# Reading a nanobody interface, one step at a time

The target is an Rrf2 family transcriptional regulator from Vibrio fluvialis.

Target sequence: MDKRLCLAISILLEIASRGPDGKPATTQELANDLGASKTVTENILILLSRNGFIRARRAIGYQMATSPELITVHQVNKTVSSSNKKPFKSNVWAERIRSEEMTTTLYDLLTEMKYEEIVQ

Starting nanobody, numbered sequentially along the chain: QVQLQESGGGLVQPGGSLRLSCAASGSLSDFFFVGWYRQVPGKERELVATISSDGDTFFADSARGRFTISRGNAKNTVYLQMNNLKPEDTAVYYCWSLEDDDDFEETWGQGTQVTVSS

Every structure and every effect on binding here is a model's prediction, not a measurement.

## Step 1

What does D to T at position 102, in the binder's CDR3, achieve? Predicted binding is essentially unchanged. The aspartate lies against the target's D2, an awkward pairing of negative charges, while threonine only grazes the target's K3. Contacts elsewhere both form and break, and the starting design stays.

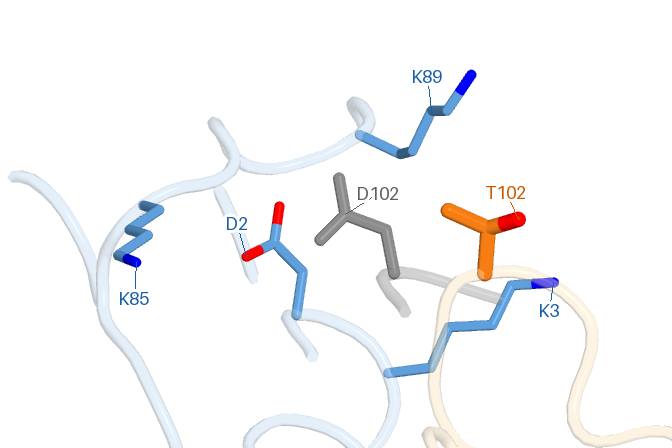
D to T at position 102 near target D2 and K3, with the old side chain gray, the new one orange and target residues blue. In every panel, a dashed line is a polar contact in that particular model; the description keeps to bonds found in a majority of the models.

## Step 2

How does CDR2 take T to N at position 50 together with S to I at position 53? The pair brings a predicted gain. Asparagine forms a hydrogen bond with the target's N43, which threonine hardly reached, and isoleucine trades a hydrogen bond to the target's S82 for packing against it. Either could be responsible, and both are carried forward.

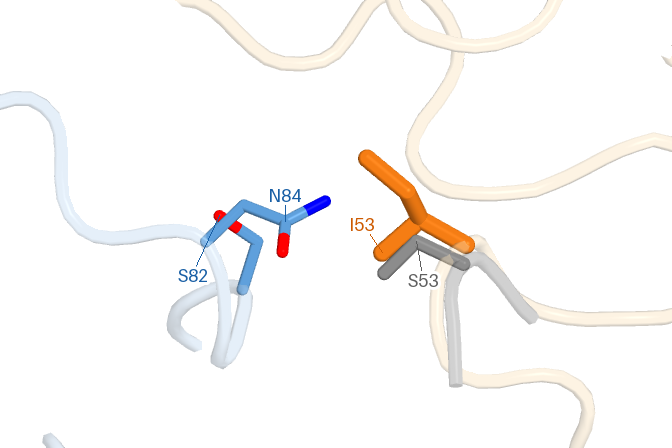
S to I at position 53, with target S82 and N84.

## Step 3

Staying in CDR2, what about S to V at position 52? This outperforms the best design so far in silico, and is kept. Serine had no steady partner, and valine merely brushes the target's L47. The benefit may be indirect: the binder's F33 now packs against target I44, its D56 forms a salt bridge with target R50, and its D102 bonds to the backbone of target M1.

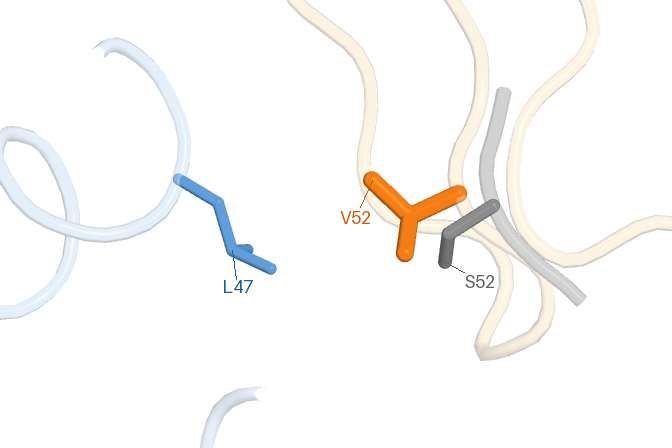
S to V at position 52, with target L47.

## Step 4

Suppose we combine F to R at position 32, in CDR1, with L to F at position 98, in CDR3? The predicted loss is large. The binder's F32 rested on the target's R4, L47 and V80, whereas arginine finds no lasting contact, and the nanobody shifts. Position 98 still touches target V40. A positive charge plausibly suits this greasy patch beside an arginine poorly, though the bulkier F98 may contribute. Neither is kept.

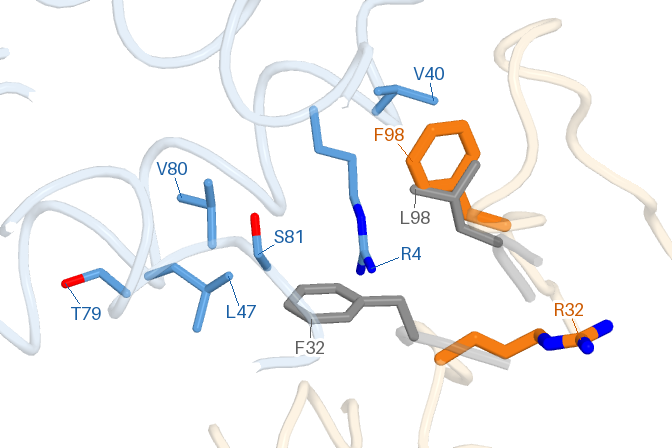
F to R at position 32 and L to F at position 98, with target R4, V40, L47 and V80.

## Step 5

Within CDR3, what follows from D to N at position 100 and F to W at position 104? The design is less likely to bind, by the model, and is dropped. Neutral asparagine reduces a salt bridge with the target's R4 to a hydrogen bond and lets go of target S82. Tryptophan keeps phenylalanine's contacts with target K3, R4, L7 and V40 and adds I44, but the binder's D56 loses its salt bridge. Lost charge and added bulk are both suspects.

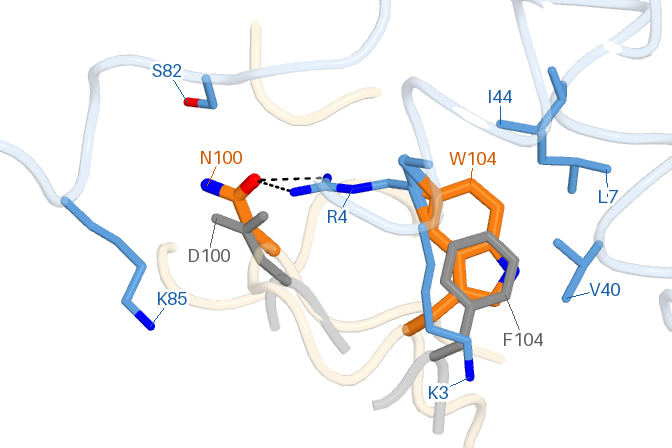
D to N at position 100 and F to W at position 104, with target K3, R4, L7, V40, I44 and S82.

## Step 6

And F to W at position 32, alone? The model sees no real difference. The larger ring retains the target's R4, L47 and V80 and reaches I44, but the binder's CDR3 gives up hydrogen bonds to target S82 and M1. These effects may cancel, and F32 remains.

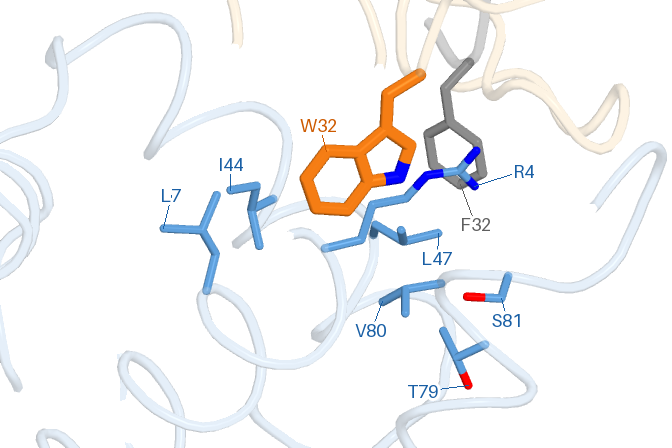
F to W at position 32, with target R4, I44, L47 and V80.

## Step 7

What happens with F to Y at position 32 and, in CDR2, T to I at position 57? This version underperforms in silico. Tyrosine gains a hydrogen bond to the backbone of target V80 but leaves L47. Isoleucine barely meets target R50, losing the hydrogen bond made by the binder's backbone there. Either loss could matter, and both replacements are discarded.

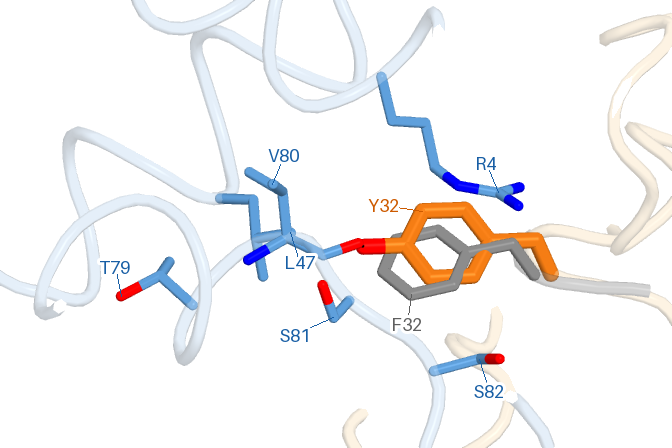
F to Y at position 32, with target R4, L47 and V80.

## Step 8

How do D to S at position 56 and F to V at position 58 fare in CDR2? They give a predicted loss and are set aside. Serine offers the target's R50 a hydrogen bond in place of a salt bridge, and the backbone bond from the binder's T57 disappears. Valine still meets target I46, though with less surface to offer than a ring. Together they probably loosen the hold on this helix.

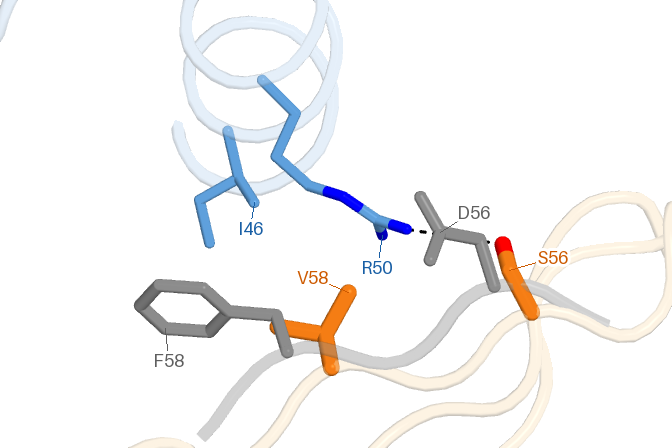
D to S at position 56 and F to V at position 58, with target I46 and R50.

## Step 9

What does W to K at position 96, in CDR3, do? By the model, the design is far less likely to bind, so tryptophan stays. Its broad ring covers the target's T39, V40 and N43, a surface that a thin, charged lysine presumably cannot cover as well. With lysine, the model cannot place the nanobody reliably at all.

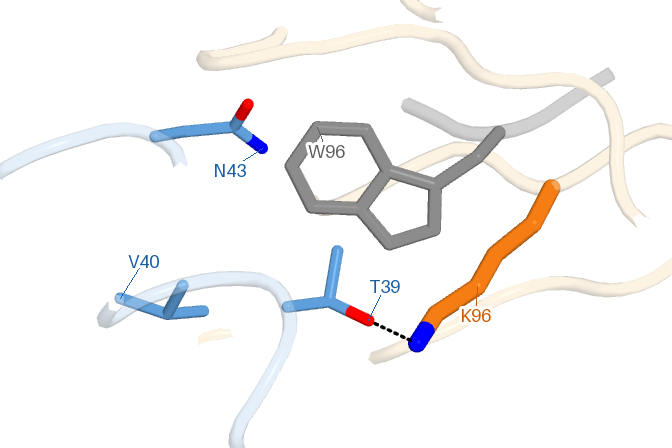
W to K at position 96, with target T39, V40 and N43.

## Step 10

Now consider F to D at position 32 with I to S at position 53: what results? A predicted loss, and neither is retained. Aspartate makes a salt bridge with target R4 and a hydrogen bond with S82, but abandons L47 and V80. The restored serine has no steady contact where isoleucine packed against target S82. The new polar bonds apparently cannot repay the lost packing.

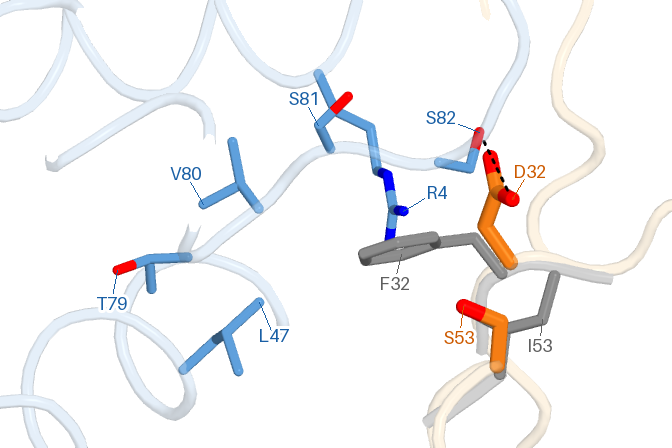
F to D at position 32 and I to S at position 53, with target R4, L47, V80 and S82.

## Step 11

Back in CDR3, what comes of F to L at position 104 and E to D at position 105? The design is more likely to bind, by the model, and both replacements are carried forward. Leucine keeps the target's K3 and R4 while releasing L7 and V40, and position 105 has no steady contact either way.

Elsewhere, the binder's D103 gains a salt bridge with target K3, its D102 swaps a bond to target M1 for a backbone-to-backbone bond with K3, and framework D61 pairs with target R58. The smaller side chains may let the loop settle better, though their effects cannot be separated.

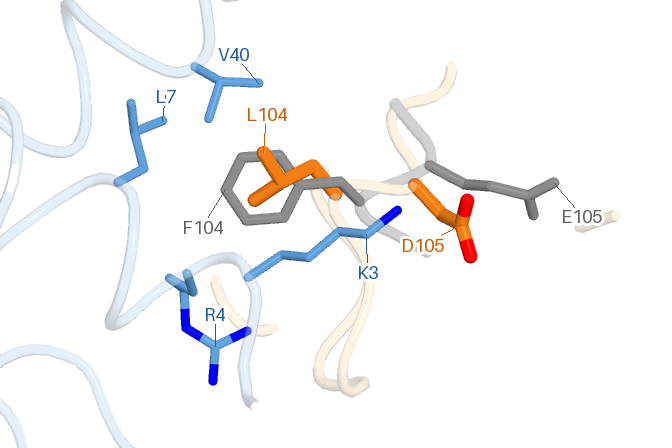
F to L at position 104 and E to D at position 105, with target K3, R4, L7 and V40.

## Step 12

Where do N to Y at position 50 and D to E at position 100 lead? To a large predicted loss, so neither stays. Tyrosine packs against target N43 and I46 but forfeits the hydrogen bond to N43. Glutamate still bonds to target S82, yet only a backbone hydrogen bond now links it to R4, and the binder's D61 parts from target R58. Both side chains may be too long for their polar partners.

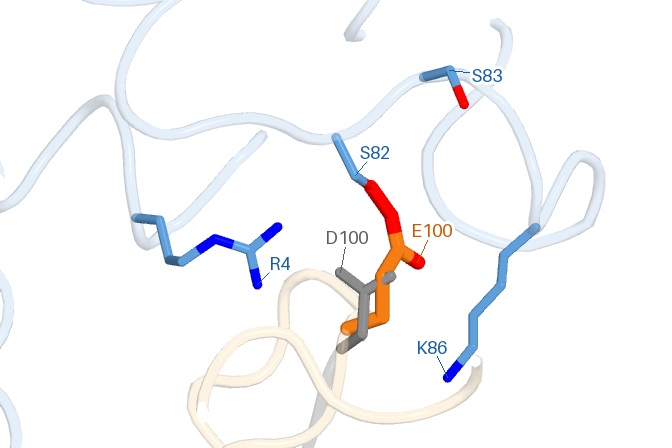
D to E at position 100, with target R4 and S82.

## Step 13

What of D to E at position 56 with D to G at position 103? Predicted binding holds about level, and the best design so far stands. Glutamate preserves the salt bridge to target R50, while glycine surrenders the one to target K3. That bridge seems dispensable, unless the glutamate compensates.

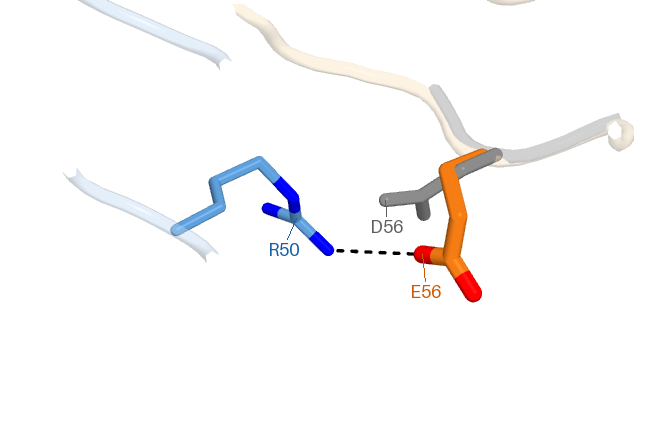
D to E at position 56, with target R50.

## Step 14

How does F to W at position 32 behave with the revised CDR3? This time it underperforms in silico and is rejected. Tryptophan again adds target I44, but drops S81, which phenylalanine now touches. The binder's D61 salt bridge and D102 backbone bond also vanish, suggesting that a replacement's effect depends on the surrounding loops.

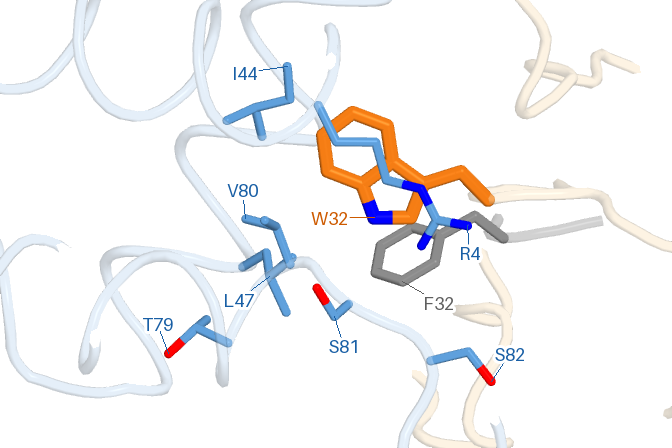
F to W at position 32, with target R4, I44, L47, V80 and S81.

## Step 15

What if F to H at position 33, in CDR1, accompanies T to I at position 57? The pair underperforms heavily in silico and is not kept. Phenylalanine packed against target N43, I44 and L47. The more polar histidine hydrogen-bonds to N43 but leaves both hydrophobic residues, and isoleucine again loses the backbone bond to target R50. The lost packing is a plausible cause, though the blame may be shared.

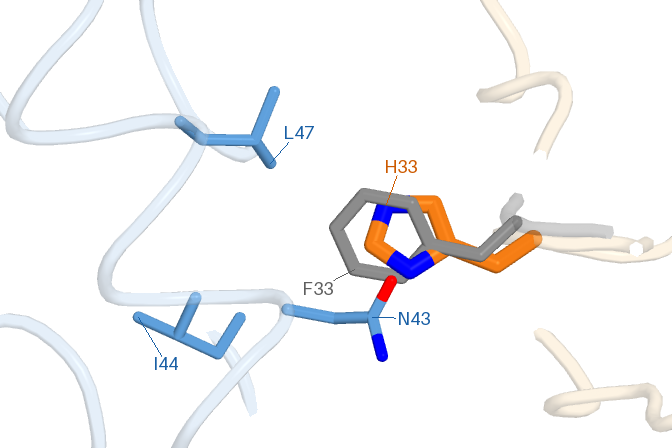
F to H at position 33, with target N43, I44 and L47.

## Step 16

What does T to E at position 57 do alone? Predicted binding barely moves, and threonine stays. The backbone hydrogen bond to target R50 survives, as it did not in either isoleucine design, so that bond may matter more than threonine itself.

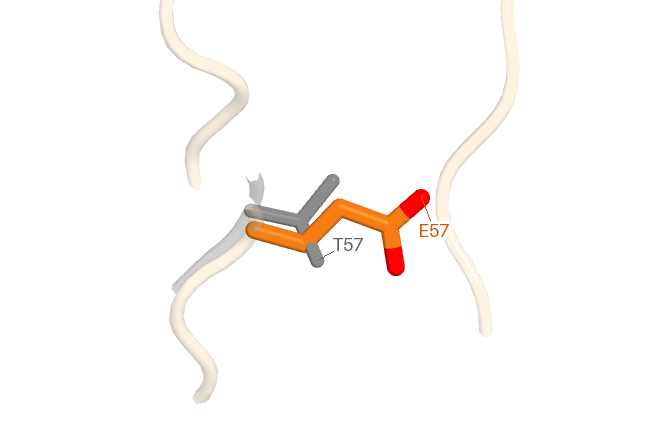
T to E at position 57, with no target residue close enough to be drawn.

## What this target wants from a binder

The best design overall comes from step 11 and far outperforms the start in silico, with a confidently modelled interface. It carries T to N at position 50, S to V at position 52, S to I at position 53, F to L at position 104 and E to D at position 105.

Final nanobody: QVQLQESGGGLVQPGGSLRLSCAASGSLSDFFFVGWYRQVPGKERELVANIVIDGDTFFADSARGRFTISRGNAKNTVYLQMNNLKPEDTAVYYCWSLEDDDDLDETWGQGTQVTVSS

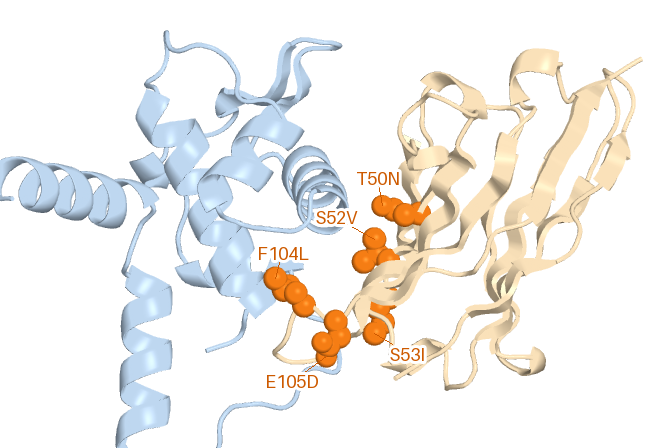
The final complex, with the target pale blue, the binder pale orange and the side chains that differ from the start as orange spheres.

The predictions favor an aromatic core: the binder's W96 over target T39, V40 and N43, its F33 on I44 and L47, its F32 on L47 and V80, and its F58 on I46. Around that core they favor acids facing the target's arginines, with aspartate at binder position 100 for R4 and either acid at 56 for R50. They also favor small, hydrophobic valine at 52 and, with the caution that these arrived in pairs, N50 with I53 and L104 with D105.

The predictions argue against charged or polar replacements at binder positions 32, 33 and 96, extra bulk at 32, and losing the backbone bond from position 57 to target R50. Of these lessons, W96 has the clearest support, since most others rest on paired replacements.